The target is a helix-turn-helix transcriptional regulator from Bacteroidota, possibly one domain of the full protein.

Target sequence: MIENVCHKKEIMAIHDSMDVLSGKWKISILSSMCYYKERRFSDILNDLKGISNKQLSKELKELEQNKLVERTVLNTQPVAVNYKLTEYGWTLQDIIYNLANWGEKHRQVIFGDR

Starting minibinder sequence: GKEEELKLLKEIMELADKVIEGENKEAEKRLDETIKKLIPLIEDPMSTAIMYFLGYAFTSGVMEKKEAAKKIKRQAKWLYEDLERQ

Predicted complex (target, then binder):
Amino acid sequence: MIENVCHKKEIMAIHDSMDVLSGKWKISILSSMCYYKERRFSDILNDLKGISNKQLSKELKELEQNKLVERTVLNTQPVAVNYKLTEYGWTLQDIIYNLANWGEKHRQVIFGDR
Amino acid sequence: GKEEELKLLKEIMELADKVIEGENKEAEKRLDETIKKLIPLIEDPMSTAIMYFLGYAFTSGVMEKKEAAKKIKRQAKWLYEDLERQ
Repeated sequence: MIENVCHKKEIMAIHDSMDVLSGKWKISILSSMCYYKERRFSDILNDLKGISNKQLSKELKELEQNKLVERTVLNTQPVAVNYKLTEYGWTLQDIIYNLANWGEKHRQVIFGDR
Repeated sequence: GKEEELKLLKEIMELADKVIEGENKEAEKRLDETIKKLIPLIEDPMSTAIMYFLGYAFTSGVMEKKEAAKKIKRQAKWLYEDLERQ
């Protein structure tokens, strides 16, 4: 019984992590903010082929609700909205790094050494 | 389009080689600029994410520049070959 509860907690924690990182767009949006530090909505929209305005708005709102991204309204002409990683959001850097490394090794397994 | 993406990927591989071979601050600057031109052309969002992160690793000091350049070249080569097969 106790081991089943501990195993269940680990499975639930993995599900929570996948909710944050899963899907087509969230990792690329977060990585954009690692690379550029700060991004405007239009910058992200122009970089990510195939994402709609509605989808990007949804993705950014979810990342903000998870406290990974902060949104700031800029007093510019025209008005712009700026996005950057929070201090908490930066903790994902190592996870993304390890995924990228594993993905590179995985490509070698599938396509061979080049 | 496809031809522009292939051109930028080839340029990235050439610039990465110059960085790997020795100190070349002009090549470093051009490599970063060329990656930024490539990113909006990449179709696959996971490939975009990898290139964002490798660009970050290259400019931020979290990874040695030669090591990051080797990874950038390898990723660019894979993207180039995938695109040619289409």

All structures and outcomes here are computed, with each effect judged by comparing predicted complexes and nothing measured.

The first variant swaps the binder's Trp78 to Tyr, and against the target it is predicted to perform on par with the starting design. Trp78, in helix 4, lies against the target's Glu104, Arg107 and Gln108, while the smaller Tyr ring keeps only Arg107. The extra surface covered by Trp seems to add little. The swap is not carried forward.

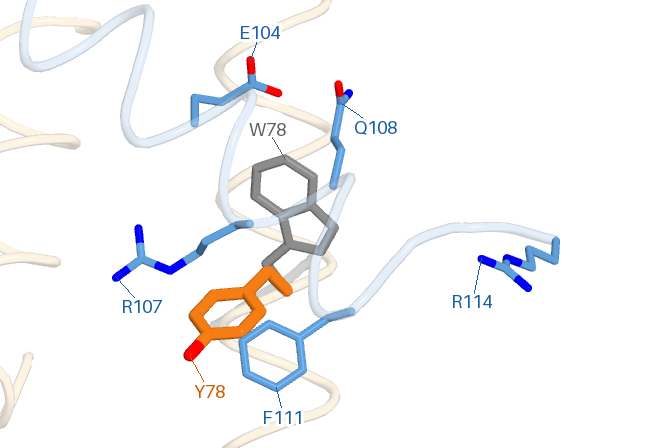
Trp78 to Tyr near the target's Glu104, Arg107 and Gln108, with the old side chain in gray, the new one in orange and target residues in blue. The close-ups each come from a single predicted structure, whose polar contacts are dashed; the text follows the consensus of the predictions, so the two can differ.

With the binder's Tyr52 swapped to Trp, predicted affinity falls far below that of the best design so far. Tyr52, in helix 3, nestles among the target's Ser28, Ser31, Ser32, Tyr35, Tyr36 and Asp47, and hydrogen bonds to Ser32 and Asp47. The variant has no reliable modelled placement, so its contacts are unknown. The double ring of Trp may be too bulky for such a closely surrounded site.

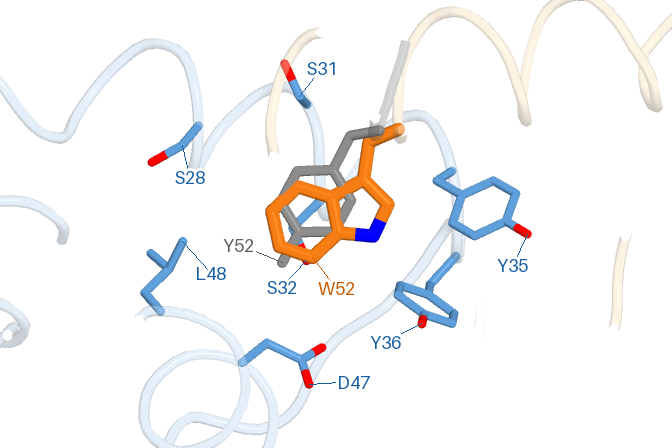
Tyr52 to Trp, with the target's Ser28, Ser31, Ser32, Tyr35, Tyr36 and Asp47.

Swapping the binder's Ile35 to Tyr is a large predicted setback. Ile35 sits in helix 2 and rests against the target's Tyr35, which happens to share its number. After the swap, the model cannot settle on how the proteins meet. A long, rigid ring probably fits poorly where a compact aliphatic side chain lay against the target's own ring.

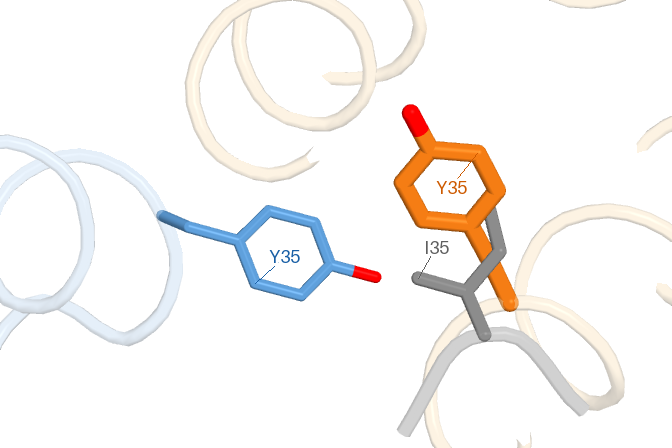
The binder's Ile35 to Tyr, beside the target's Tyr35.

The variant with binder Tyr52 to Phe is expected to perform on par with the best design so far. Phe touches the same target residues as Tyr but, lacking the hydroxyl, gives up the hydrogen bonds to Ser32 and Asp47. Elsewhere, binder Lys71 gains a hydrogen bond to target Asn101, and binder Thr48 leaves target Leu48. The hydroxyl appears dispensable, perhaps because its bonds only repay the cost of shedding water. The starting design stays in place.

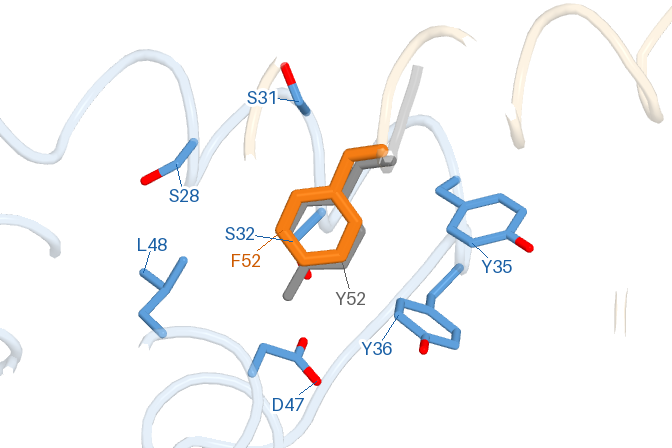
Tyr52 to Phe, with the target's Ser32, Tyr35, Tyr36 and Asp47.

When the binder's Ile39 to Met and Ala49 to Ser are combined, predicted affinity is greatly diminished. Ile39, in helix 2, touches the target's Tyr35 and Asp47, and Ala49, in helix 3, fits against its Ile27 and Ser28. No trustworthy complex emerges for this variant. Ser may bring an unwelcome hydroxyl to a snug, partly nonpolar spot, or the flexible Met may pack less well than Ile, but the two effects cannot be separated.

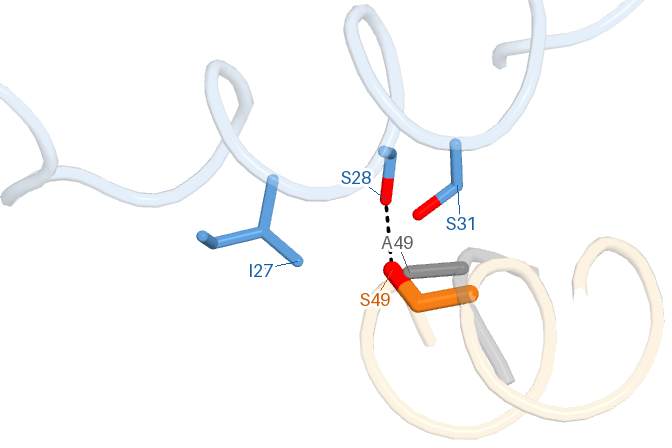
Ala49 to Ser, with the target's Ile27, Ser28 and Ser31.

Swapping Arg74 to Tyr and Arg85 to Pro, both in the binder's helix 4, amounts to a neutral change in the prediction. Arg74 forms a salt bridge with the target's Glu104, whereas Tyr simply lies against Glu104 and Gln108. Pro85 has no lasting target contact, and the swap removes a positive charge from beside target Arg114. Binder Trp78 also picks up target Phe111, while binder Lys77 loses Arg114. Added packing and reduced repulsion may offset the lost salt bridge. Neither swap is kept.

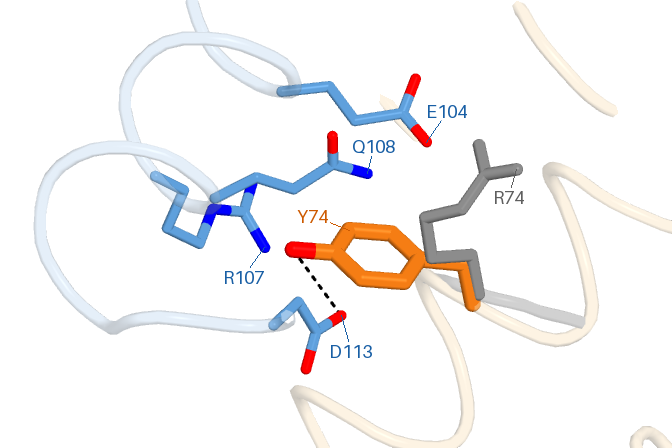
Arg74 to Tyr, with the target's Glu104, Arg107 and Gln108.

The variant with binder Lys71 to Tyr is predicted to perform worse than the best design so far. Lys71, in helix 4, forms a salt bridge with the target's Glu104. Tyr still reaches that residue but has no charge to pair with it. This suggests that the position needs a positive group, and that mere contact with the acidic side chain is a poor substitute.

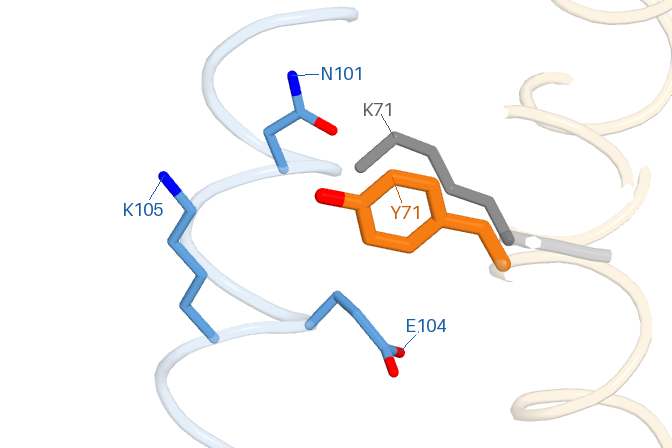
Lys71 to Tyr, with the target's Asn101, Glu104 and Lys105.

With the binder's Lys36 to Glu and Glu67 to Leu, predicted affinity drops far below the best design so far. Lys36, in helix 2, lies along the target's Tyr35 and Tyr36, while Glu67, in helix 4, has no regular target partner. The variant's position on the target is uncertain. A short, acidic Glu may suit aromatic rings less well than Lys, but the swap at 67 could also be responsible, perhaps by unsettling the binder itself.

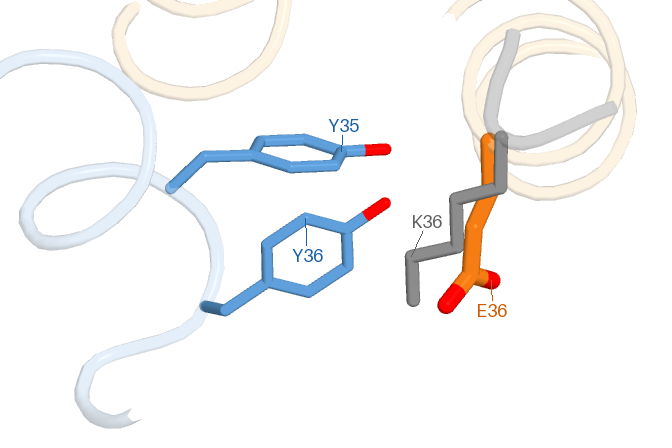
Lys36 to Glu, beside the target's Tyr35 and Tyr36.

Pairing the binder's Lys36 to Trp with Glu81 to Tyr is a large predicted setback. The first swap puts a bulky ring where Lys meets the target's Tyr35 and Tyr36. The second replaces a helix 4 residue that only grazes target Arg114. The model finds no dependable arrangement for the complex, so crowding at 36 is a possibility that cannot be disentangled from the swap at 81.

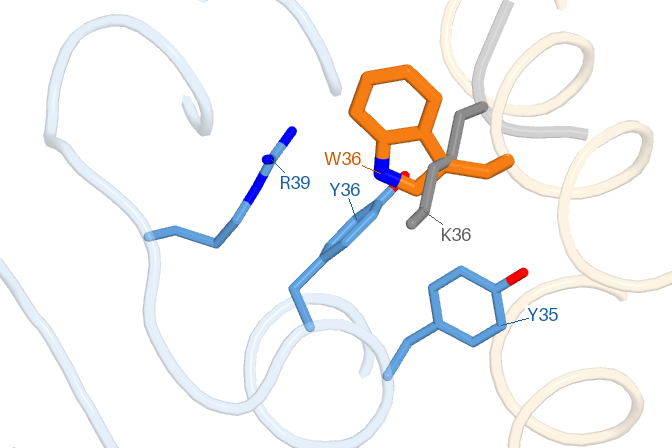
Lys36 to Trp, with the target's Tyr35, Tyr36 and Arg39.

The variant with binder Tyr52 to Leu is predicted to perform better against the target than the best design so far. Leu touches the target's Ser31, Ser32 and Tyr35, giving up the other neighbors and hydrogen bonds of Tyr. Binder Asp32 now presses against target Tyr35, while binder Ile39 loses that residue and binder Thr48 loses target Leu48. Since Phe is neutral and Trp much worse, a likely reading is that a medium-sized nonpolar side chain lets the helix seat more comfortably than a ring does. This variant becomes the best design so far.

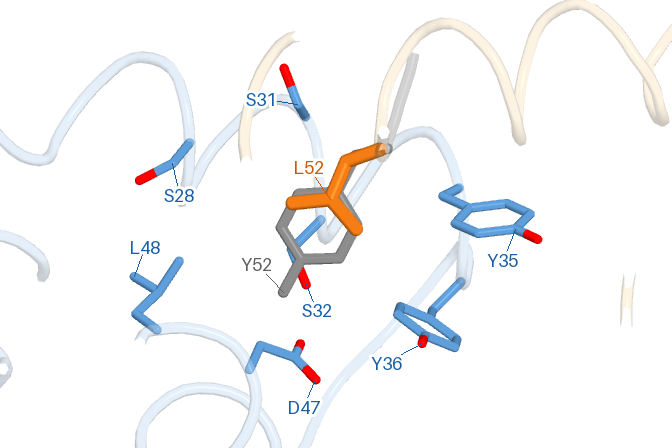
Tyr52 to Leu, with the target's Ser28, Ser31, Ser32, Tyr35 and Asp47.

Swapping the binder's Leu52 to Val together with Glu67 to Lys sharply diminishes predicted affinity. Leu52 fills the space by the target's Ser31, Ser32 and Tyr35, and Glu67 just brushes its Tyr97. The variant yields no convincing bound structure. Val is shorter and less suited to a helix than Leu, so it may leave a gap, although the charge reversal at 67 could contribute as well.

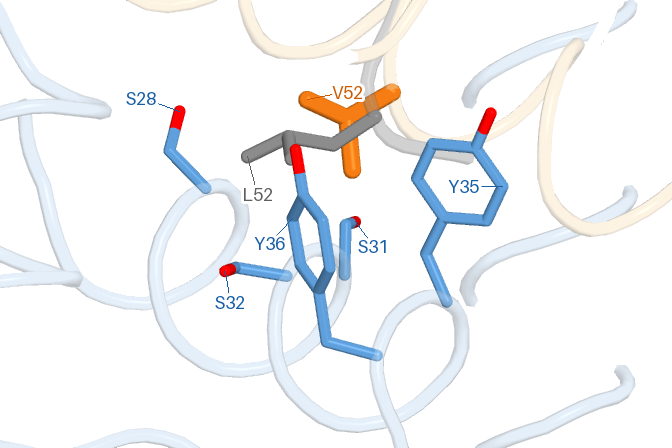
Leu52 to Val, with the target's Ser31, Ser32 and Tyr35.

Lys71 to Arg and Gln75 to Asn, both in the binder's helix 4, together make a predicted improvement. Arg71 keeps what Lys has in the Leu52 design: a hydrogen bond to the target's Asn101, plus packing and a salt bridge with Glu104. Position 75 shifts from faint contact with target Arg107 to faint contact with Glu104, and binder Asp82 gains a salt bridge with Arg107. That new pairing or the broader charged group of Arg may help, but neither swap can be credited alone. Both are carried forward.

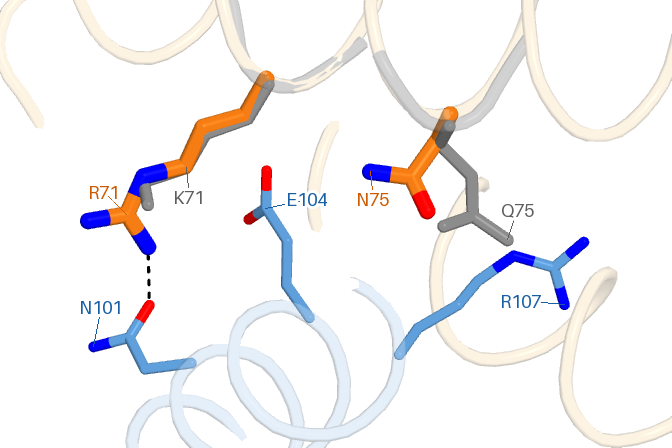
Lys71 to Arg and Gln75 to Asn, with the target's Asn101, Glu104 and Arg107.

The variant with binder Ala57 to Leu and Val62 to Lys is expected to outperform the best design so far. Ala57, in helix 3, has no consistent target contact, whereas Leu reaches the target's Tyr97. In the following loop, Val62 only skims target Gln93 and Tyr97, and the longer Lys settles against Gln93. Binder Tyr56 stops packing against Gln93 but still hydrogen bonds to it. The pair plausibly helps by covering surface that the shorter side chains left open, and both swaps are kept.

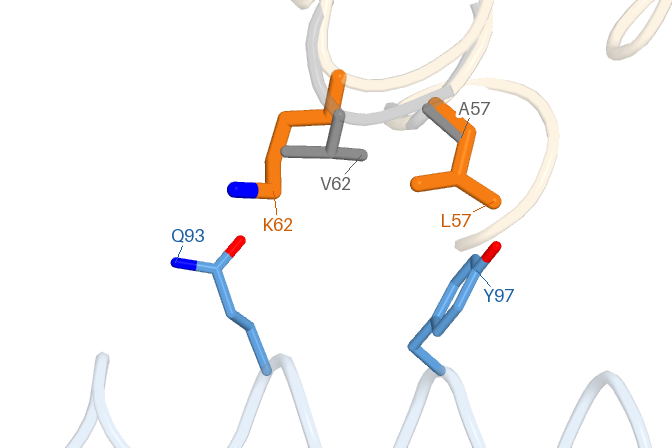
Ala57 to Leu and Val62 to Lys, with the target's Gln93 and Tyr97.

With the binder's Leu52 swapped to Phe, predicted affinity is diminished versus the best design so far. The ring adds the target's Ser28, Tyr36 and Asp47 to the neighbors of Leu. Binder Ile39 also regains target Tyr35, and binder Tyr56 packs against target Gln93 again. The longer contact list does not explain the decline, but the result agrees with the earlier preference for Leu over a ring. Fit seems to matter more here than reach, and Leu stays.

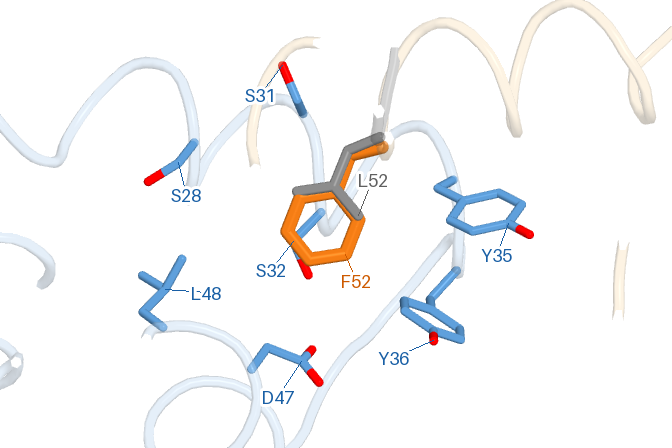
Leu52 to Phe, with the target's Ser28, Ser31, Ser32, Tyr35, Tyr36 and Asp47.

The binder's Pro40 to Lys combined with Arg74 to Ile is a predicted setback. Pro40, in helix 2, lightly touches the target's Asn46, Asp47 and Lys49, and Lys makes similarly faint contact with Asn46 and Lys49. Ile74 loses both the salt bridge to target Glu104 and the packing against Gln108, while binder Ile39 gains target Tyr35. Unlike the earlier Tyr74, Ile offers no replacement contact, which may account for the decline. A new positive charge near target Lys49 could also play a part.

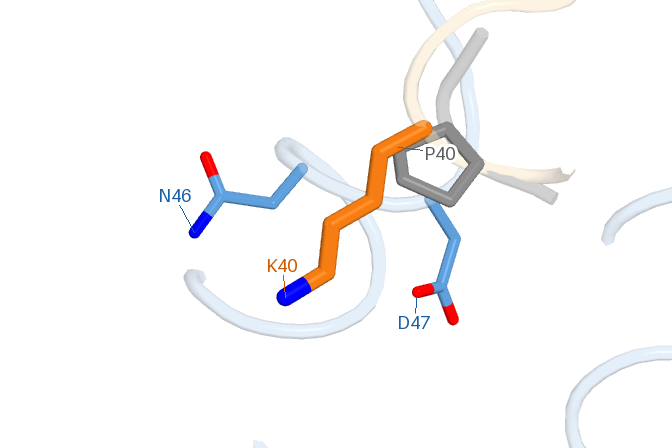
Pro40 to Lys, with the target's Asn46 and Asp47.

The variant with binder Tyr56 to Phe and Asn75 to Phe is predicted to perform worse than the best design so far. In helix 3, Phe56 keeps the packing against the target's Cys34, Tyr35 and Trp90, and touches Gln93 without hydrogen bonding to it. Asn75 hydrogen bonds to target Glu104 in the best design so far, whereas Phe75 only grazes Arg107. Binder Trp78 also comes away from target Glu104, Arg107 and Gln108. Either lost hydrogen bond, or the disturbance along helix 4, could be the cause.

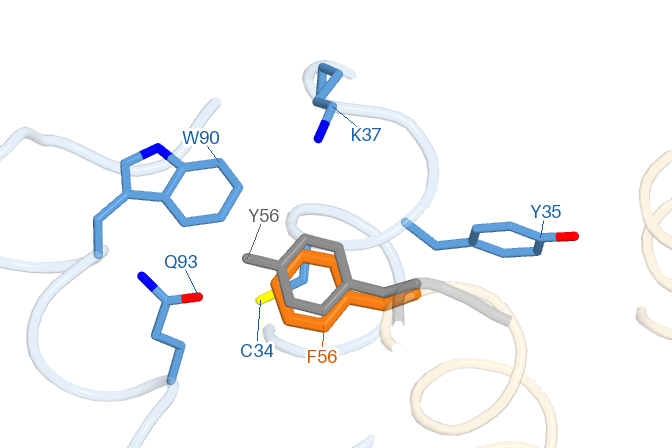
Tyr56 to Phe, with the target's Cys34, Tyr35, Trp90 and Gln93.

With the binder's Gly1 to Ser and Glu43 to Asp, predicted affinity is retained. Position 1 makes no stable contact with the target in either form. In the loop after helix 2, Asp43 preserves the packing and salt bridge that Glu makes with the target's Lys49. Either acid seems able to meet this flexible Lys. The swaps are not carried forward.

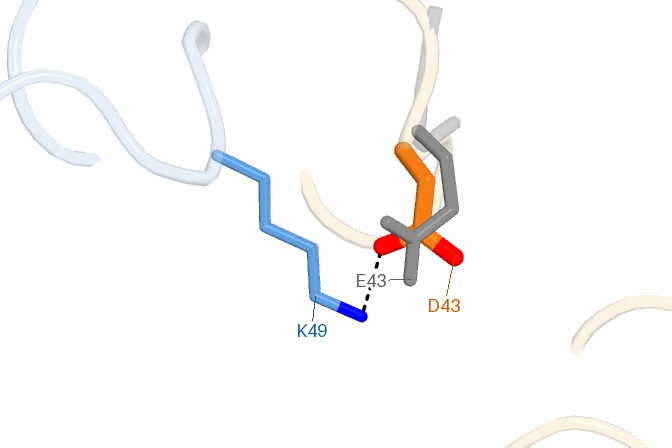
Glu43 to Asp, beside the target's Lys49.

Swapping the binder's Asp82 to Gln is a neutral change in the model. Asp82, in helix 4, forms a salt bridge with the target's Arg107, while Gln finds no steady partner. Binder Asn75 gains a hydrogen bond to Arg107, and binder Trp78 loses target Glu104 and Gln108. The salt bridge appears replaceable, which cautions against crediting it for the earlier improvement. Asp is retained.

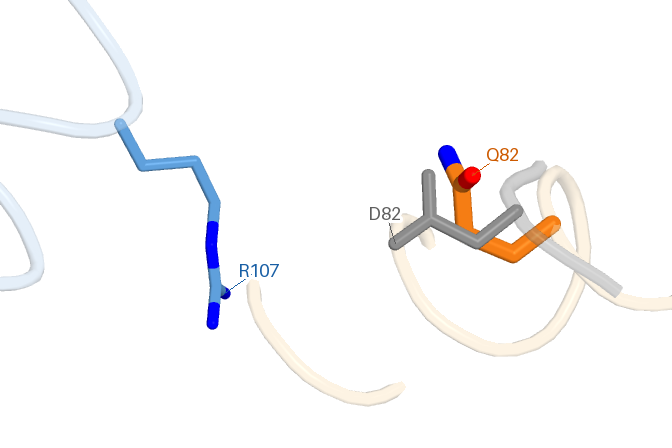
Asp82 to Gln, beside the target's Arg107.

The variant with binder Lys36 to Pro is predicted to perform on par with the best design so far. Pro keeps contact with the target's Tyr35 but not Tyr36. Binder Asp32 and Ile35 stop packing against target Tyr35, while the backbone of binder Ala49 gains a hydrogen bond to target Ser31. Pro often disrupts helices, so this tolerance is surprising. It suggests that losing Lys36 does not by itself explain the earlier paired setbacks. The swap is not kept.

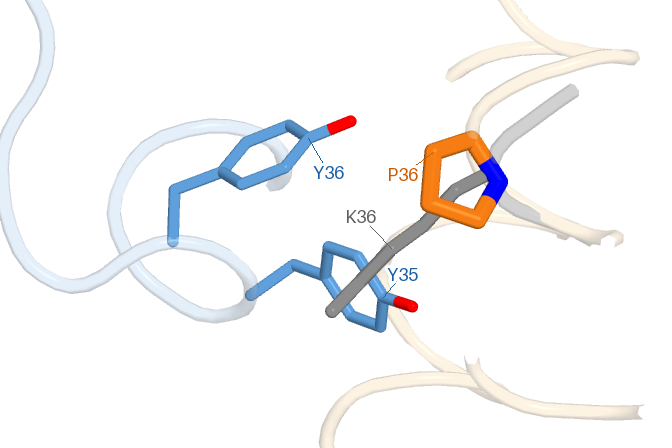
Lys36 to Pro, beside the target's Tyr35 and Tyr36.

The best design overall carries Tyr52 to Leu, Ala57 to Leu, Val62 to Lys, Lys71 to Arg and Gln75 to Asn. It is predicted to bind far better than the starting design, with a confidently modelled interface.

Final sequence: GKEEELKLLKEIMELADKVIEGENKEAEKRLDETIKKLIPLIEDPMSTAIMLFLGYLFTSGKMEKKEAAKRIKRNAKWLYEDLERQ

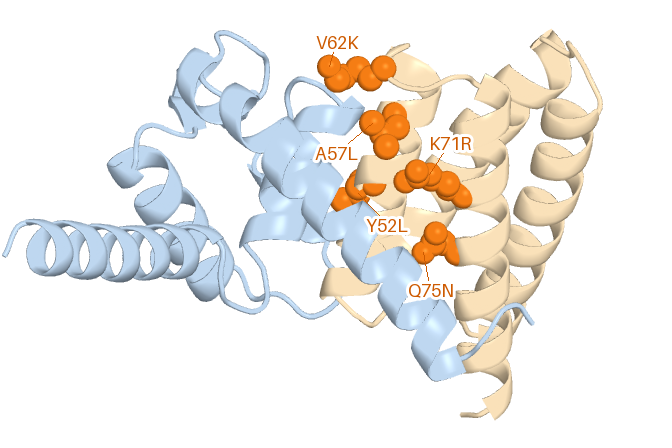
The whole final complex, with the target in pale blue, the binder in pale orange and side chains that differ from the start as orange spheres.

The predictions favor a binder whose helix 3 lays well-fitted nonpolar side chains along the target. Leu at binder position 52, against the target's Ser31, Ser32 and Tyr35, is the clearest preference. Beside it, the best design has small Ala49 against target Ile27 and Ser28, Phe53 against Cys34, Ile96 and Tyr97, and Tyr56 against Cys34, Tyr35 and Trp90, with a hydrogen bond to Gln93. Binder Leu57 and Lys62 are favored as a pair for covering target Tyr97 and Gln93, and compact Ile35 suits the target's Tyr35.

Along helix 4, the predictions favor a positive charge at binder position 71 facing the target's Glu104, best as Arg together with Asn75. Binder position 74 seems to need a side chain that reaches the same patch. There is more freedom at the edges, where the binder accepts Asp43, Tyr78 or Gln82 with little predicted change.

The swaps to avoid are aromatic rings at binder positions 35, 52 and 71, especially Tyr35 and Trp52. Val52, Ser49, Met39, Glu or Trp at 36, Lys40, Leu or Lys at 67, Ile74, Phe at 56 or 75, and Tyr81 also call for caution, though each fares poorly only as part of a pair.